Scientist: A lysine on one target helix sits ringed by antibody aspartates and aromatic side chains. The target is S-adenosylmethionine decarboxylase proenzyme from Thermoprotei: MMGVVSLPRVIGKQVYGSLYECDTTVLGEQKVLEQIVRKAAEEGNMTLLDVKAWKIGDGVSIVAIVLESHITIHTWPEYNFATVDVYSCGSHTDPRKAFLYIVKELKARRYTMNEADRSSEF

The starting antibody Fv is: VH: EVQLVQSGAEVKKPGASVKVSCKASGYDFTTHDIHWVRQAPGQGLEWIGGIYILTGATIYRRKFQGRVTMTADTSTSTVYMELSSLRSEDTAVYYCARDDIFIIDYWGQGTLVTVSS VL: DVQVTQSPSSLSASVGDRVTITCRSSQSLKENQGVDFFSWYLHKPGKAPQLLIYEVSKRASGVPDRFSGSGSGTDFTLTISSLQPEDFATYYCMQLYDYIPTFGQGTKVEIK

Predicted starting complex, target first:
């Protein structure tokens, strides 16, 4: 076992970005957005624990707690705009797929997708 | 196992309509959207349109706009494509296909629709 | 509307040959969508199309390693490194742009 490389003790995979030119009819619909977040967790192979959502003006803010960390969506229907964050500490999960599912369901015609490795060893 | 099982072959007269079904199994029907693609004899693959299963929203290729309707029944996990005002040029094999987040991965077996006088 | 031009429209080859098929799209994906959703399919008469390659170069599950995809921007290539008897079929590329799939016109690969 000499020469075995240590693996990160705490895994952190984050995929986040901004979604532009989205379908405005979805961006204001709290119940539809909650379904989208639940399905995104499923697509990312994550275990959904709870979802909290608030309608703020015409927009919606959603935070989902998953066993592996979180998914957030914040919408601005007046700009056809949303921000999305998917963070996971589970090696079995696919936060990129969860992010892209949300992109598809909001019908964003342009988006940014950023990936960060937040893993740490101790 | 993912499966898409389509309804059987149809023979129609010009001017009639046809409704083809596609029953999905082996996955969460509401998380994956469905496309319809056809192939006329001696021709390539041609996209007709697609349906977002969660919301029921549809996108149709411009040339089929006004003649095609796609619907989904989540209680039976079935998608339908109805094409109206049939012409001989609509003779083709019609496929349903699953969209796994920008990847068209599983296809139905195809449904031959023949339009003849 | 996106146009996808596939070449050649047909070719004749022998078992063991290296085969190359190309597609050119009228629209680059990366600047507008962040990811190249470009795929290749194999289609035999009487069968459903079969996914070979997705996202330009990723092989679908169960697809032999003699199939490879490459490309960027508007130009994409499918390569079969050593043609096998079961590979005689029609091949299609497909670009998914702005949520709309567009297929190339197909390349029929026939035994010489």
């Amino acid at each position: 076992m000499m020469g075995v490389v240590s693996l990160p003790r705490v895994i952190g995979k984050q995929v986040y970005g901004s979604l532009y030119e989205c379908d405005t009819t979805v961006l204001g619909e709290q119940k539809v957005l909650e379904q989208i977040v639940r399905k995104a967790a499923e697509e990312g192979n994550m275990t959904l624990l709870d979802v909290k959502a608030w309608k703020i003006g015409d927009g919606v803010s959603i935070v989902a707690i998953v066993l592996e960390s979180h998914i957030t969506i914040h919408t601005w229907p007046e700009y056809n705009f949303a921000t999305v964050d998917v963070y996971s500490c589970g090696s079995h999960t696919d936060p990129r797929k969860a992010f892209l599912y949300i992109v598809k369901e909001l019908k964003a015609r342009r988006y940014t997708m950023n990936e960060a490795d937040r893993s740490s060893e101790f | 196992e993912v499966q898409l099982v389509q309804s059987g072959a149809e023979v129609k007269k010009p001017g009639a309509s046809v409704k083809v079904s596609c029953k999905a199994s082996g996955y969460d029907f509401t998380t994956h959207d469905i496309h319809w693609v056809r192939q006329a004899p001696g021709q390539g693959l041609e996209w007709i349109g697609g349906i977002y299963i969660l919301t029921g929203a549809t996108i149709y290729r411009r040339k089929f706009q006004g003649r095609v309707t796609m619907t989904a029944d989540t209680s039976t996990s079935t998608v339908y494509m109805e094409l109206s005002s049939l012409r001989s040029e609509d003779t083709a094999v019609y496929y349903c296909a699953r969209d796994d987040i920008f990847i068209i991965d599983y296809w139905g077996q195809g449904t031959l629709v023949t339009v003849s006088s | 509307d996106v146009q996808v031009t596939q070449s050649p429209s047909s070719l004749s080859a022998s078992v063991g040959d290296r085969v190359t098929i190309t597609c050119r799209s009228s629209q680059s994906l990366k600047e507008n969508q962040g990811v190249d959703f470009f795929s290749w399919y194999l289609h035999k008469p009487g069968k459903a199309p079969q996914l070979l390659i997705y996202e330009v170069s990723k092989r679908a599950s169960g697809v032999p390693d003699r199939f490879s995809g490459s490309g960027s921007g508007t130009d994409f290539t499918l390569t079969i490194s050593s043609l096998q008897p079961e590979d005689f079929a029609t091949y299609y590329c497909m670009q998914l742009y702005d949520y709309i799939p567009t297929f190339g016109q197909g390349t029929k690969v026939e035994i010489k």

Colleague: That lysine is Lys104. Target residues have no prefix, while H: and L: mark the binder's heavy and light chains, each numbered sequentially. All structures and outcomes here are computed predictions, untested by experiment.

Scientist: Each round is compared with the baseline, the best design so far. What about H:aspartate 28 to tyrosine with L:lysine 58 to glutamine?

Colleague: H:Asp28 forms a salt bridge with Lys39 near Glu42, and L:Lys58 lies near Arg96. The pair is predicted to destabilize the complex. H:Tyr28 only grazes Glu42, and L:Gln58 makes no lasting contact. Losing the bridge probably outweighs any relief of like-charge repulsion.

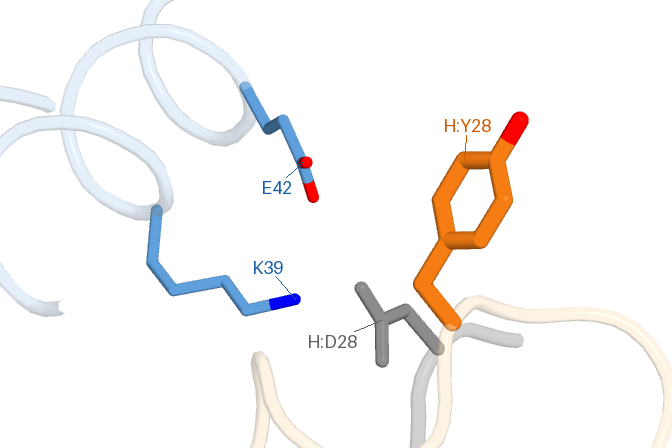
H:aspartate 28 to tyrosine beside Lys39 and Glu42, with the old side chain gray, the new orange and target residues blue. Dashes in these pictures mark polar contacts in a single prediction; a bond that most other predictions lack is treated as absent in the text.

Scientist: And H:aspartate 33 to methionine with H:leucine 54 to glutamine?

Colleague: H:Asp33 pairs with Lys104 near Glu105, while H:Leu54 rests against Gln35 and Ile36. This is computed to be strongly unfavorable. No reliable binding arrangement emerges, so the lost charge, the lost nonpolar contact or both could be responsible.

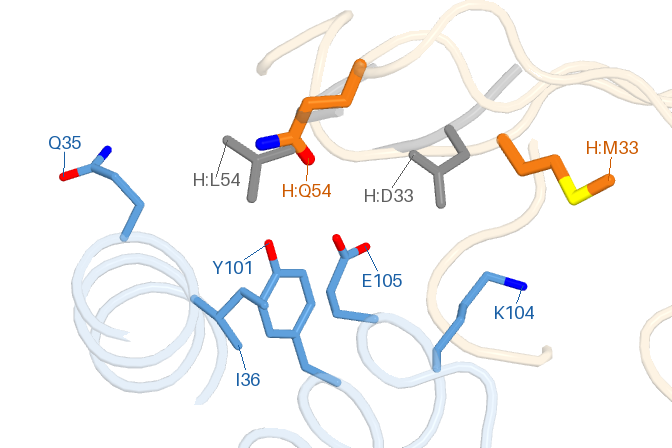
H:aspartate 33 to methionine and H:leucine 54 to glutamine, with Gln35, Ile36 and Lys104.

Scientist: How about H:tyrosine 52 to phenylalanine with H:alanine 57 to leucine?

Colleague: H:Tyr52 lies against Lys104 and Lys107, and H:Ala57 brushes Lys107. The combination is predicted to be neutral, so the baseline stays. H:Phe52 keeps both lysines and H:Leu57 presses on Lys107, apparently without net benefit.

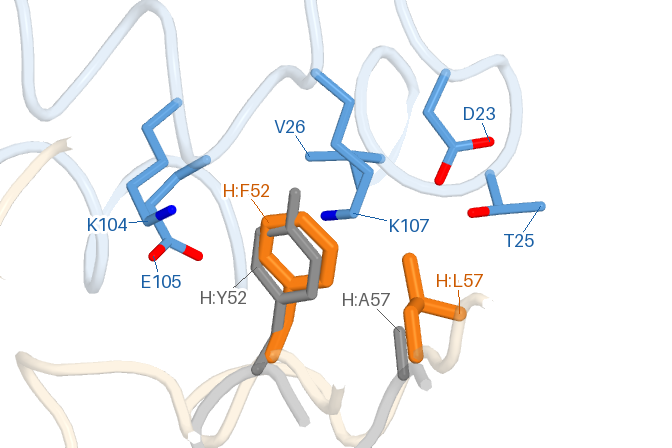
H:tyrosine 52 to phenylalanine and H:alanine 57 to leucine, near Lys104 and Lys107.

Scientist: What of H:threonine 31 to tryptophan with H:aspartate 100 to glutamate?

Colleague: H:Thr31 touches Lys39 and hydrogen-bonds to Glu43; H:Asp100 bridges to Lys97. These mutations are predicted to be damaging. H:Glu100 keeps the bridge, but H:Trp31 trades the hydrogen bond for contact with Tyr101. Its bulk may disturb H:Tyr52 and H:Leu54, which both lose some packing.

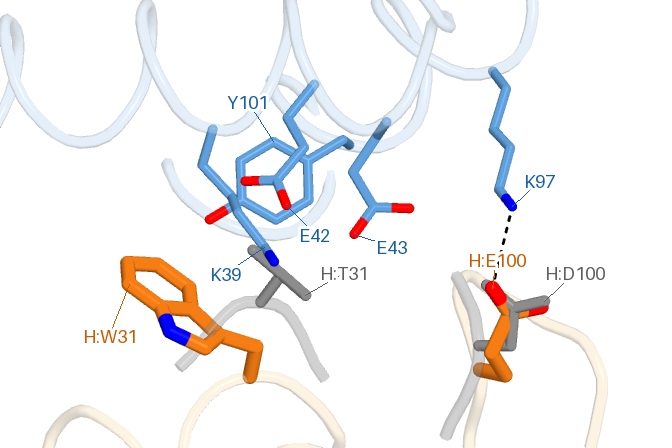
H:threonine 31 to tryptophan and H:aspartate 100 to glutamate, with Lys39, Glu43, Lys97 and Tyr101.

Scientist: And H:tyrosine 52 to phenylalanine alone?

Colleague: The tyrosine again starts against Lys104 and Lys107. Removing its hydroxyl is predicted to stabilize the complex, setting a new baseline. H:Phe52 keeps Lys107, H:Asp33 settles against Lys104 and H:Leu54 reaches Glu105, although H:Asp99 loses its bridge to Lys104. Local packing may improve, a gain that H:Leu57 seemingly cancels.

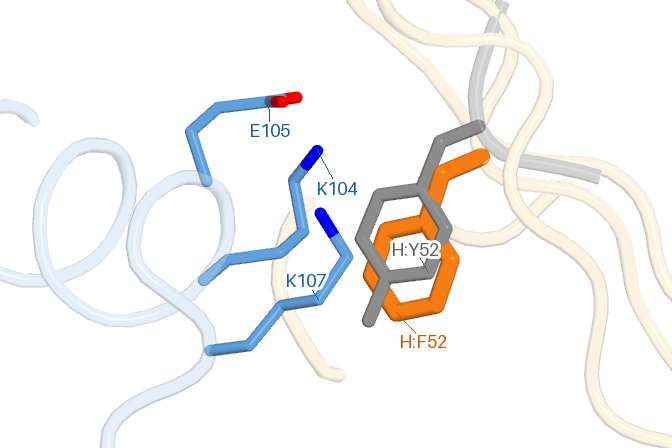
H:tyrosine 52 to phenylalanine beside Lys104, Glu105 and Lys107.

Scientist: What does L:aspartate 98 to glycine do?

Colleague: L:Asp98 forms a salt bridge with Arg109. Its replacement is computed to be unfavorable. Glycine holds no stable contact, and neighboring L:Tyr99 lets go of Val103 and Lys104, suggesting a looser loop as well as a missing charge.

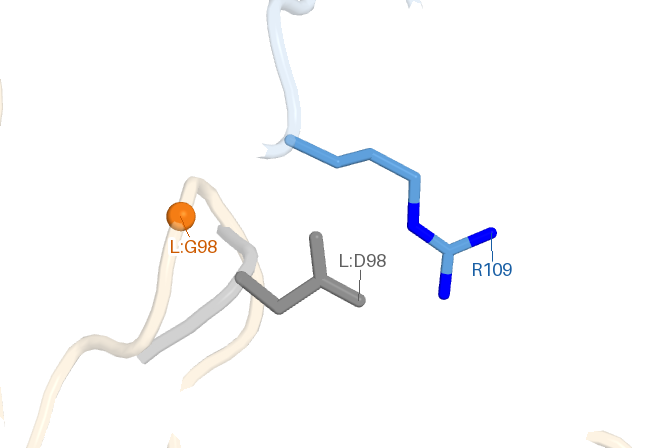
L:aspartate 98 to glycine beside Arg109.

Scientist: And L:valine 35 to tyrosine with L:aspartate 98 to lysine?

Colleague: L:Val35 skims Arg96, Tyr111 and Met113, while L:Asp98 pairs with Arg109. Together the mutations are predicted to destabilize the complex. Both new side chains make only glancing contact, and L:Phe37 leaves Leu100. Reversing the charge beside Arg109 plausibly contributes.

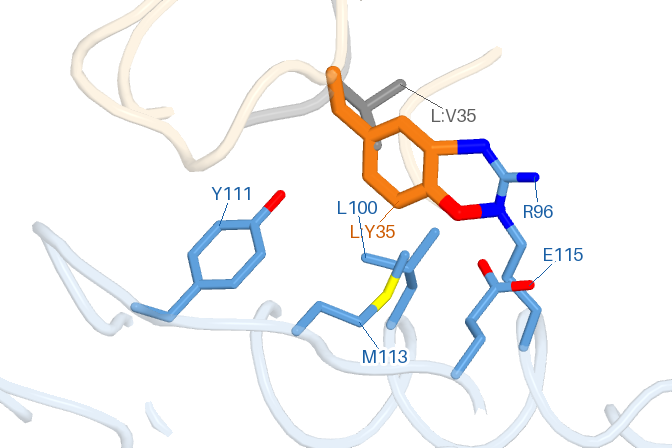
L:valine 35 to tyrosine among Arg96, Leu100, Tyr111 and Met113.

Scientist: What about L:glutamate 31 to glycine with L:glycine 34 to proline?

Colleague: Neither original residue touches the target consistently. The pair is predicted to be advantageous and joins the baseline. L:Pro34 nestles against Tyr111 and Met113, L:Gly31 grazes Arg110, and L:Asn32 gains packing against Arg110 plus a backbone-to-backbone hydrogen bond with Tyr111. Proline may shape the loop to fit this strand, though the round does not separate the mutations.

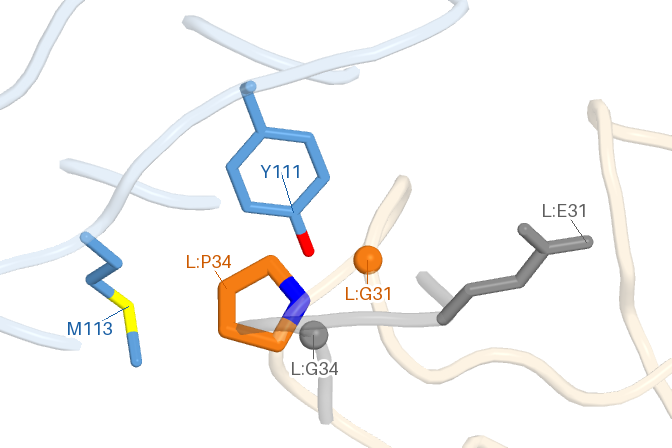
L:glutamate 31 to glycine and L:glycine 34 to proline, with Tyr111 and Met113.

Scientist: And H:phenylalanine 52 to tyrosine, in this setting?

Colleague: Here H:Phe52 touches Lys104 and Lys107. Restoring the hydroxyl is computed to be unfavorable. Tyrosine adds contact with Glu105, but H:Leu54 loses that residue and H:Phe102 loses Leu100, so the hydroxyl may unsettle its neighbors.

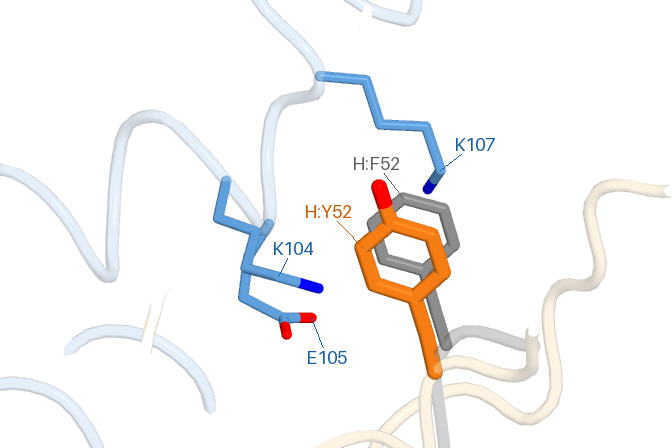
H:phenylalanine 52 to tyrosine beside Lys104, Glu105 and Lys107.

Scientist: How about H:aspartate 100 to proline with L:tyrosine 99 to asparagine?

Colleague: H:Asp100 bridges to Lys97 near Glu43. L:Tyr99 hydrogen-bonds to the Val103 and Ala108 backbone and lies against Lys104, Lys107 and Ala108. The changes are predicted to be tolerated without gain, leaving the baseline unchanged. H:Pro100 loses the bridge, while L:Asn99 hydrogen-bonds to Lys104, and H:Thr31 to Lys39 and Tyr101. These bonds, and less repulsion from Glu43, may compensate.

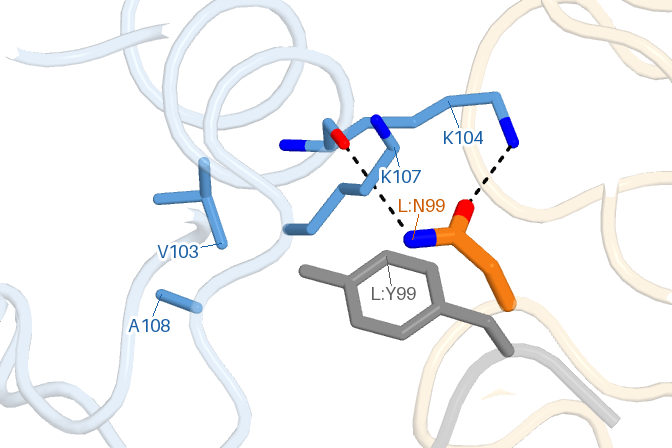
L:tyrosine 99 to asparagine with Val103, Lys104, Lys107 and Ala108.

Scientist: What happens with H:phenylalanine 102 to tyrosine?

Colleague: The ring sits against Leu100, Val103 and Lys104. Tyrosine is predicted to be damaging. It keeps Lys104 and hydrogen-bonds to its backbone but leaves Leu100 and Val103, probably because a hydroxyl suits that nonpolar patch poorly.

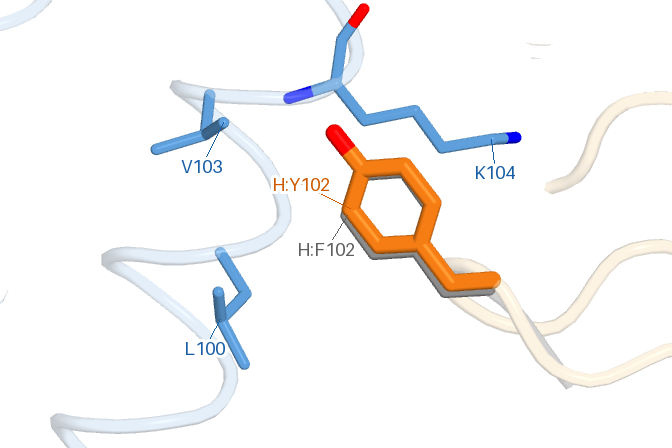
H:phenylalanine 102 to tyrosine beside Leu100, Val103 and Lys104.

Scientist: And H:threonine 31 to phenylalanine with L:proline 34 to leucine?

Colleague: H:Thr31 contacts Lys39 and Glu43, and L:Pro34 covers Tyr111 and Met113. This round is predicted to destabilize the complex greatly. H:Phe31 leans on Lys39, Glu42 and Glu43 without the hydrogen bond, L:Leu34 loses steady contact, and L:Asn32 loses its backbone bond. Both sites may contribute.

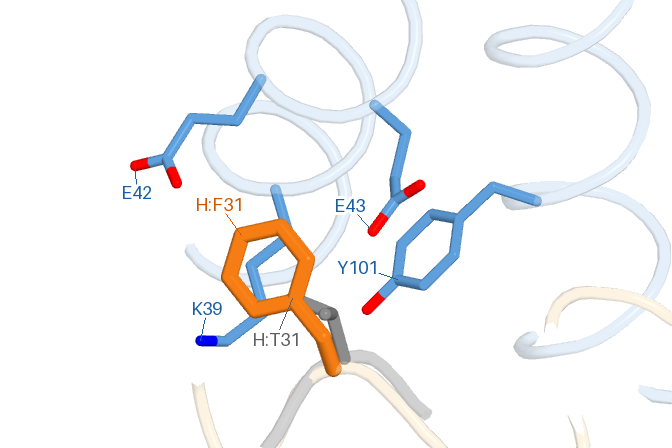
H:threonine 31 to phenylalanine near Lys39, Glu42 and Glu43.

Scientist: What about L:proline 34 to phenylalanine?

Colleague: Starting from the same fit against Tyr111 and Met113, this is computed to be highly unfavorable. The new ring meets Thr112 instead, and L:Asn32 loses its Arg110 packing and Tyr111 bond. Loop shape seems to matter more than nonpolar bulk.

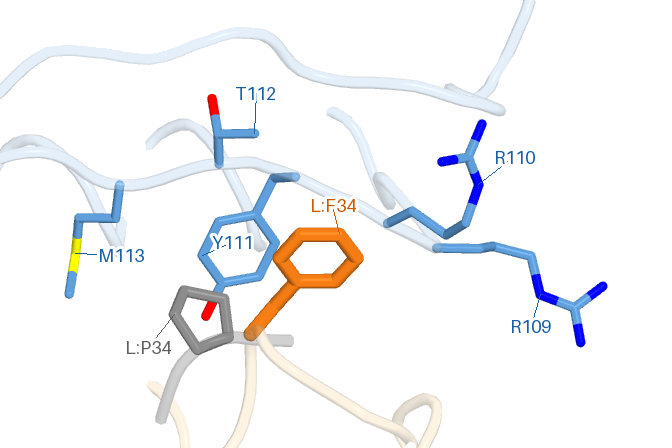
L:proline 34 to phenylalanine along Arg109 through Met113.

Scientist: And H:phenylalanine 102 to glutamate?

Colleague: That replaces the ring lying on Leu100, Val103 and Lys104, and is predicted to be severely damaging. H:Glu102 merely brushes Lys104 and forms no salt bridge, so little appears to repay the lost hydrophobic packing.

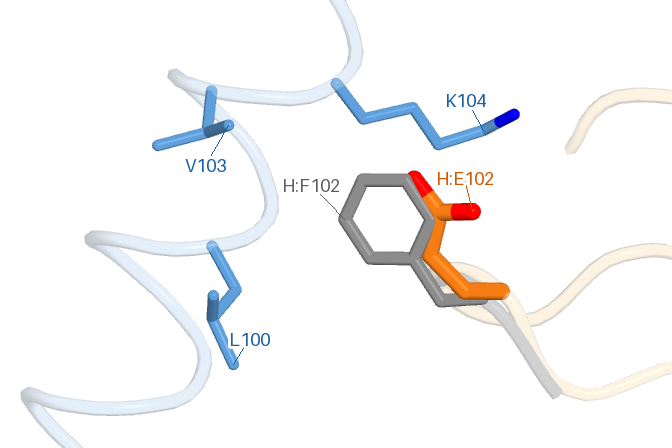
H:phenylalanine 102 to glutamate beside Leu100, Val103 and Lys104.

Scientist: What of H:threonine 31 to serine with H:isoleucine 101 to valine?

Colleague: H:Thr31 contacts Lys39 and Glu43; H:Ile101 touches Glu43, Lys97, Leu100 and Tyr101. The pair is computed to be favorable and enters the baseline. H:Ser31 hydrogen-bonds to Lys39, H:Val101 gives up only Glu43, H:His32 hydrogen-bonds to that glutamate, and H:Asp99 bridges to Lys104 again. Smaller side chains may make room for these polar contacts, though neither mutation is isolated.

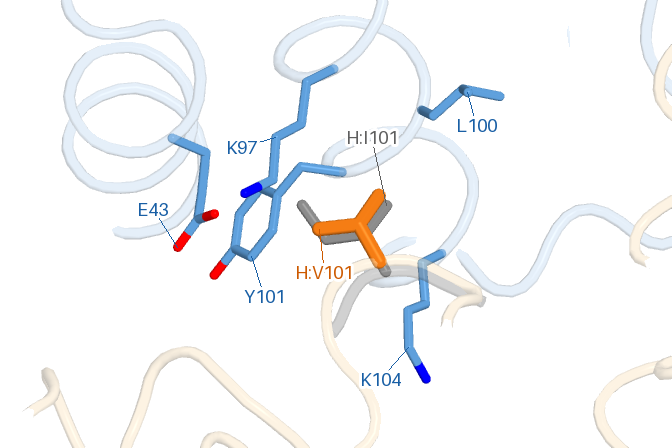
H:isoleucine 101 to valine among Glu43, Lys97, Leu100 and Tyr101.

Scientist: And L:proline 34 to leucine alone?

Colleague: Proline still rests on Tyr111 and Met113. Leucine is predicted to destabilize the complex. It touches both, plus Thr112, yet the backbone bond between L:Asn32 and Tyr111 disappears, again suggesting that proline positions the loop.

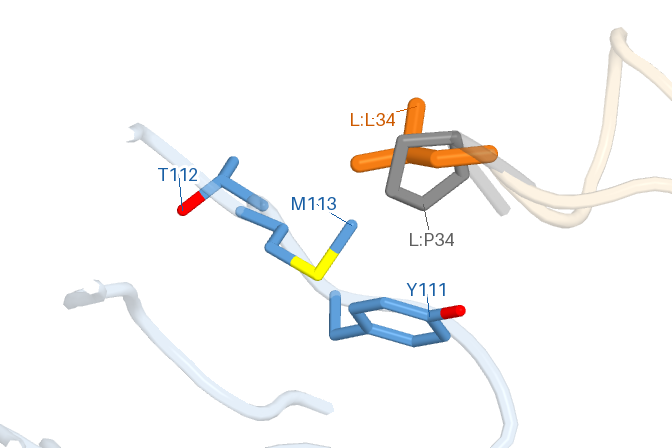
L:proline 34 to leucine beside Tyr111, Thr112 and Met113.

Scientist: Which design comes out best overall?

Colleague: The one carrying H:Ser31, H:Phe52, H:Val101, L:Gly31 and L:Pro34, predicted to be far more favorable than the start: VH: EVQLVQSGAEVKKPGASVKVSCKASGYDFTSHDIHWVRQAPGQGLEWIGGIFILTGATIYRRKFQGRVTMTADTSTSTVYMELSSLRSEDTAVYYCARDDVFIIDYWGQGTLVTVSS VL: DVQVTQSPSSLSASVGDRVTITCRSSQSLKGNQPVDFFSWYLHKPGKAPQLLIYEVSKRASGVPDRFSGSGSGTDFTLTISSLQPEDFATYYCMQLYDYIPTFGQGTKVEIK

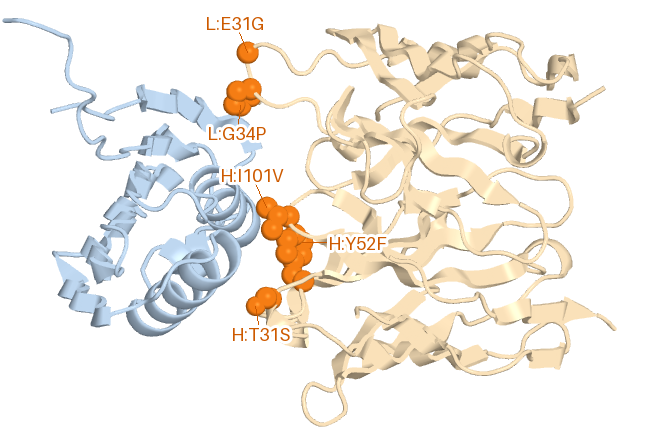
The final complex, with the target pale blue, the binder pale orange and side chains that differ from the start as orange spheres.

Scientist: So what does this target want from a binder?

Colleague: The predictions favor phenylalanine at H:102, against Leu100, Val103 and Lys104, and at H:52, along Lys104 and Lys107. They favor proline at L:34, over Tyr111 and Met113, with L:Asn32 bonded to the strand's backbone. Acidic side chains suit the basic surface: L:Asp98 facing Arg109 and, judging only from paired mutations, H:Asp28 facing Lys39 and H:Asp33 facing Lys104. A small polar residue at H:31 is favored together with a compact nonpolar one at H:101.

They disfavor hydroxyls on either phenylalanine, an acid at H:102, larger nonpolar replacements for the proline and, less certainly, bulky aromatics at H:31.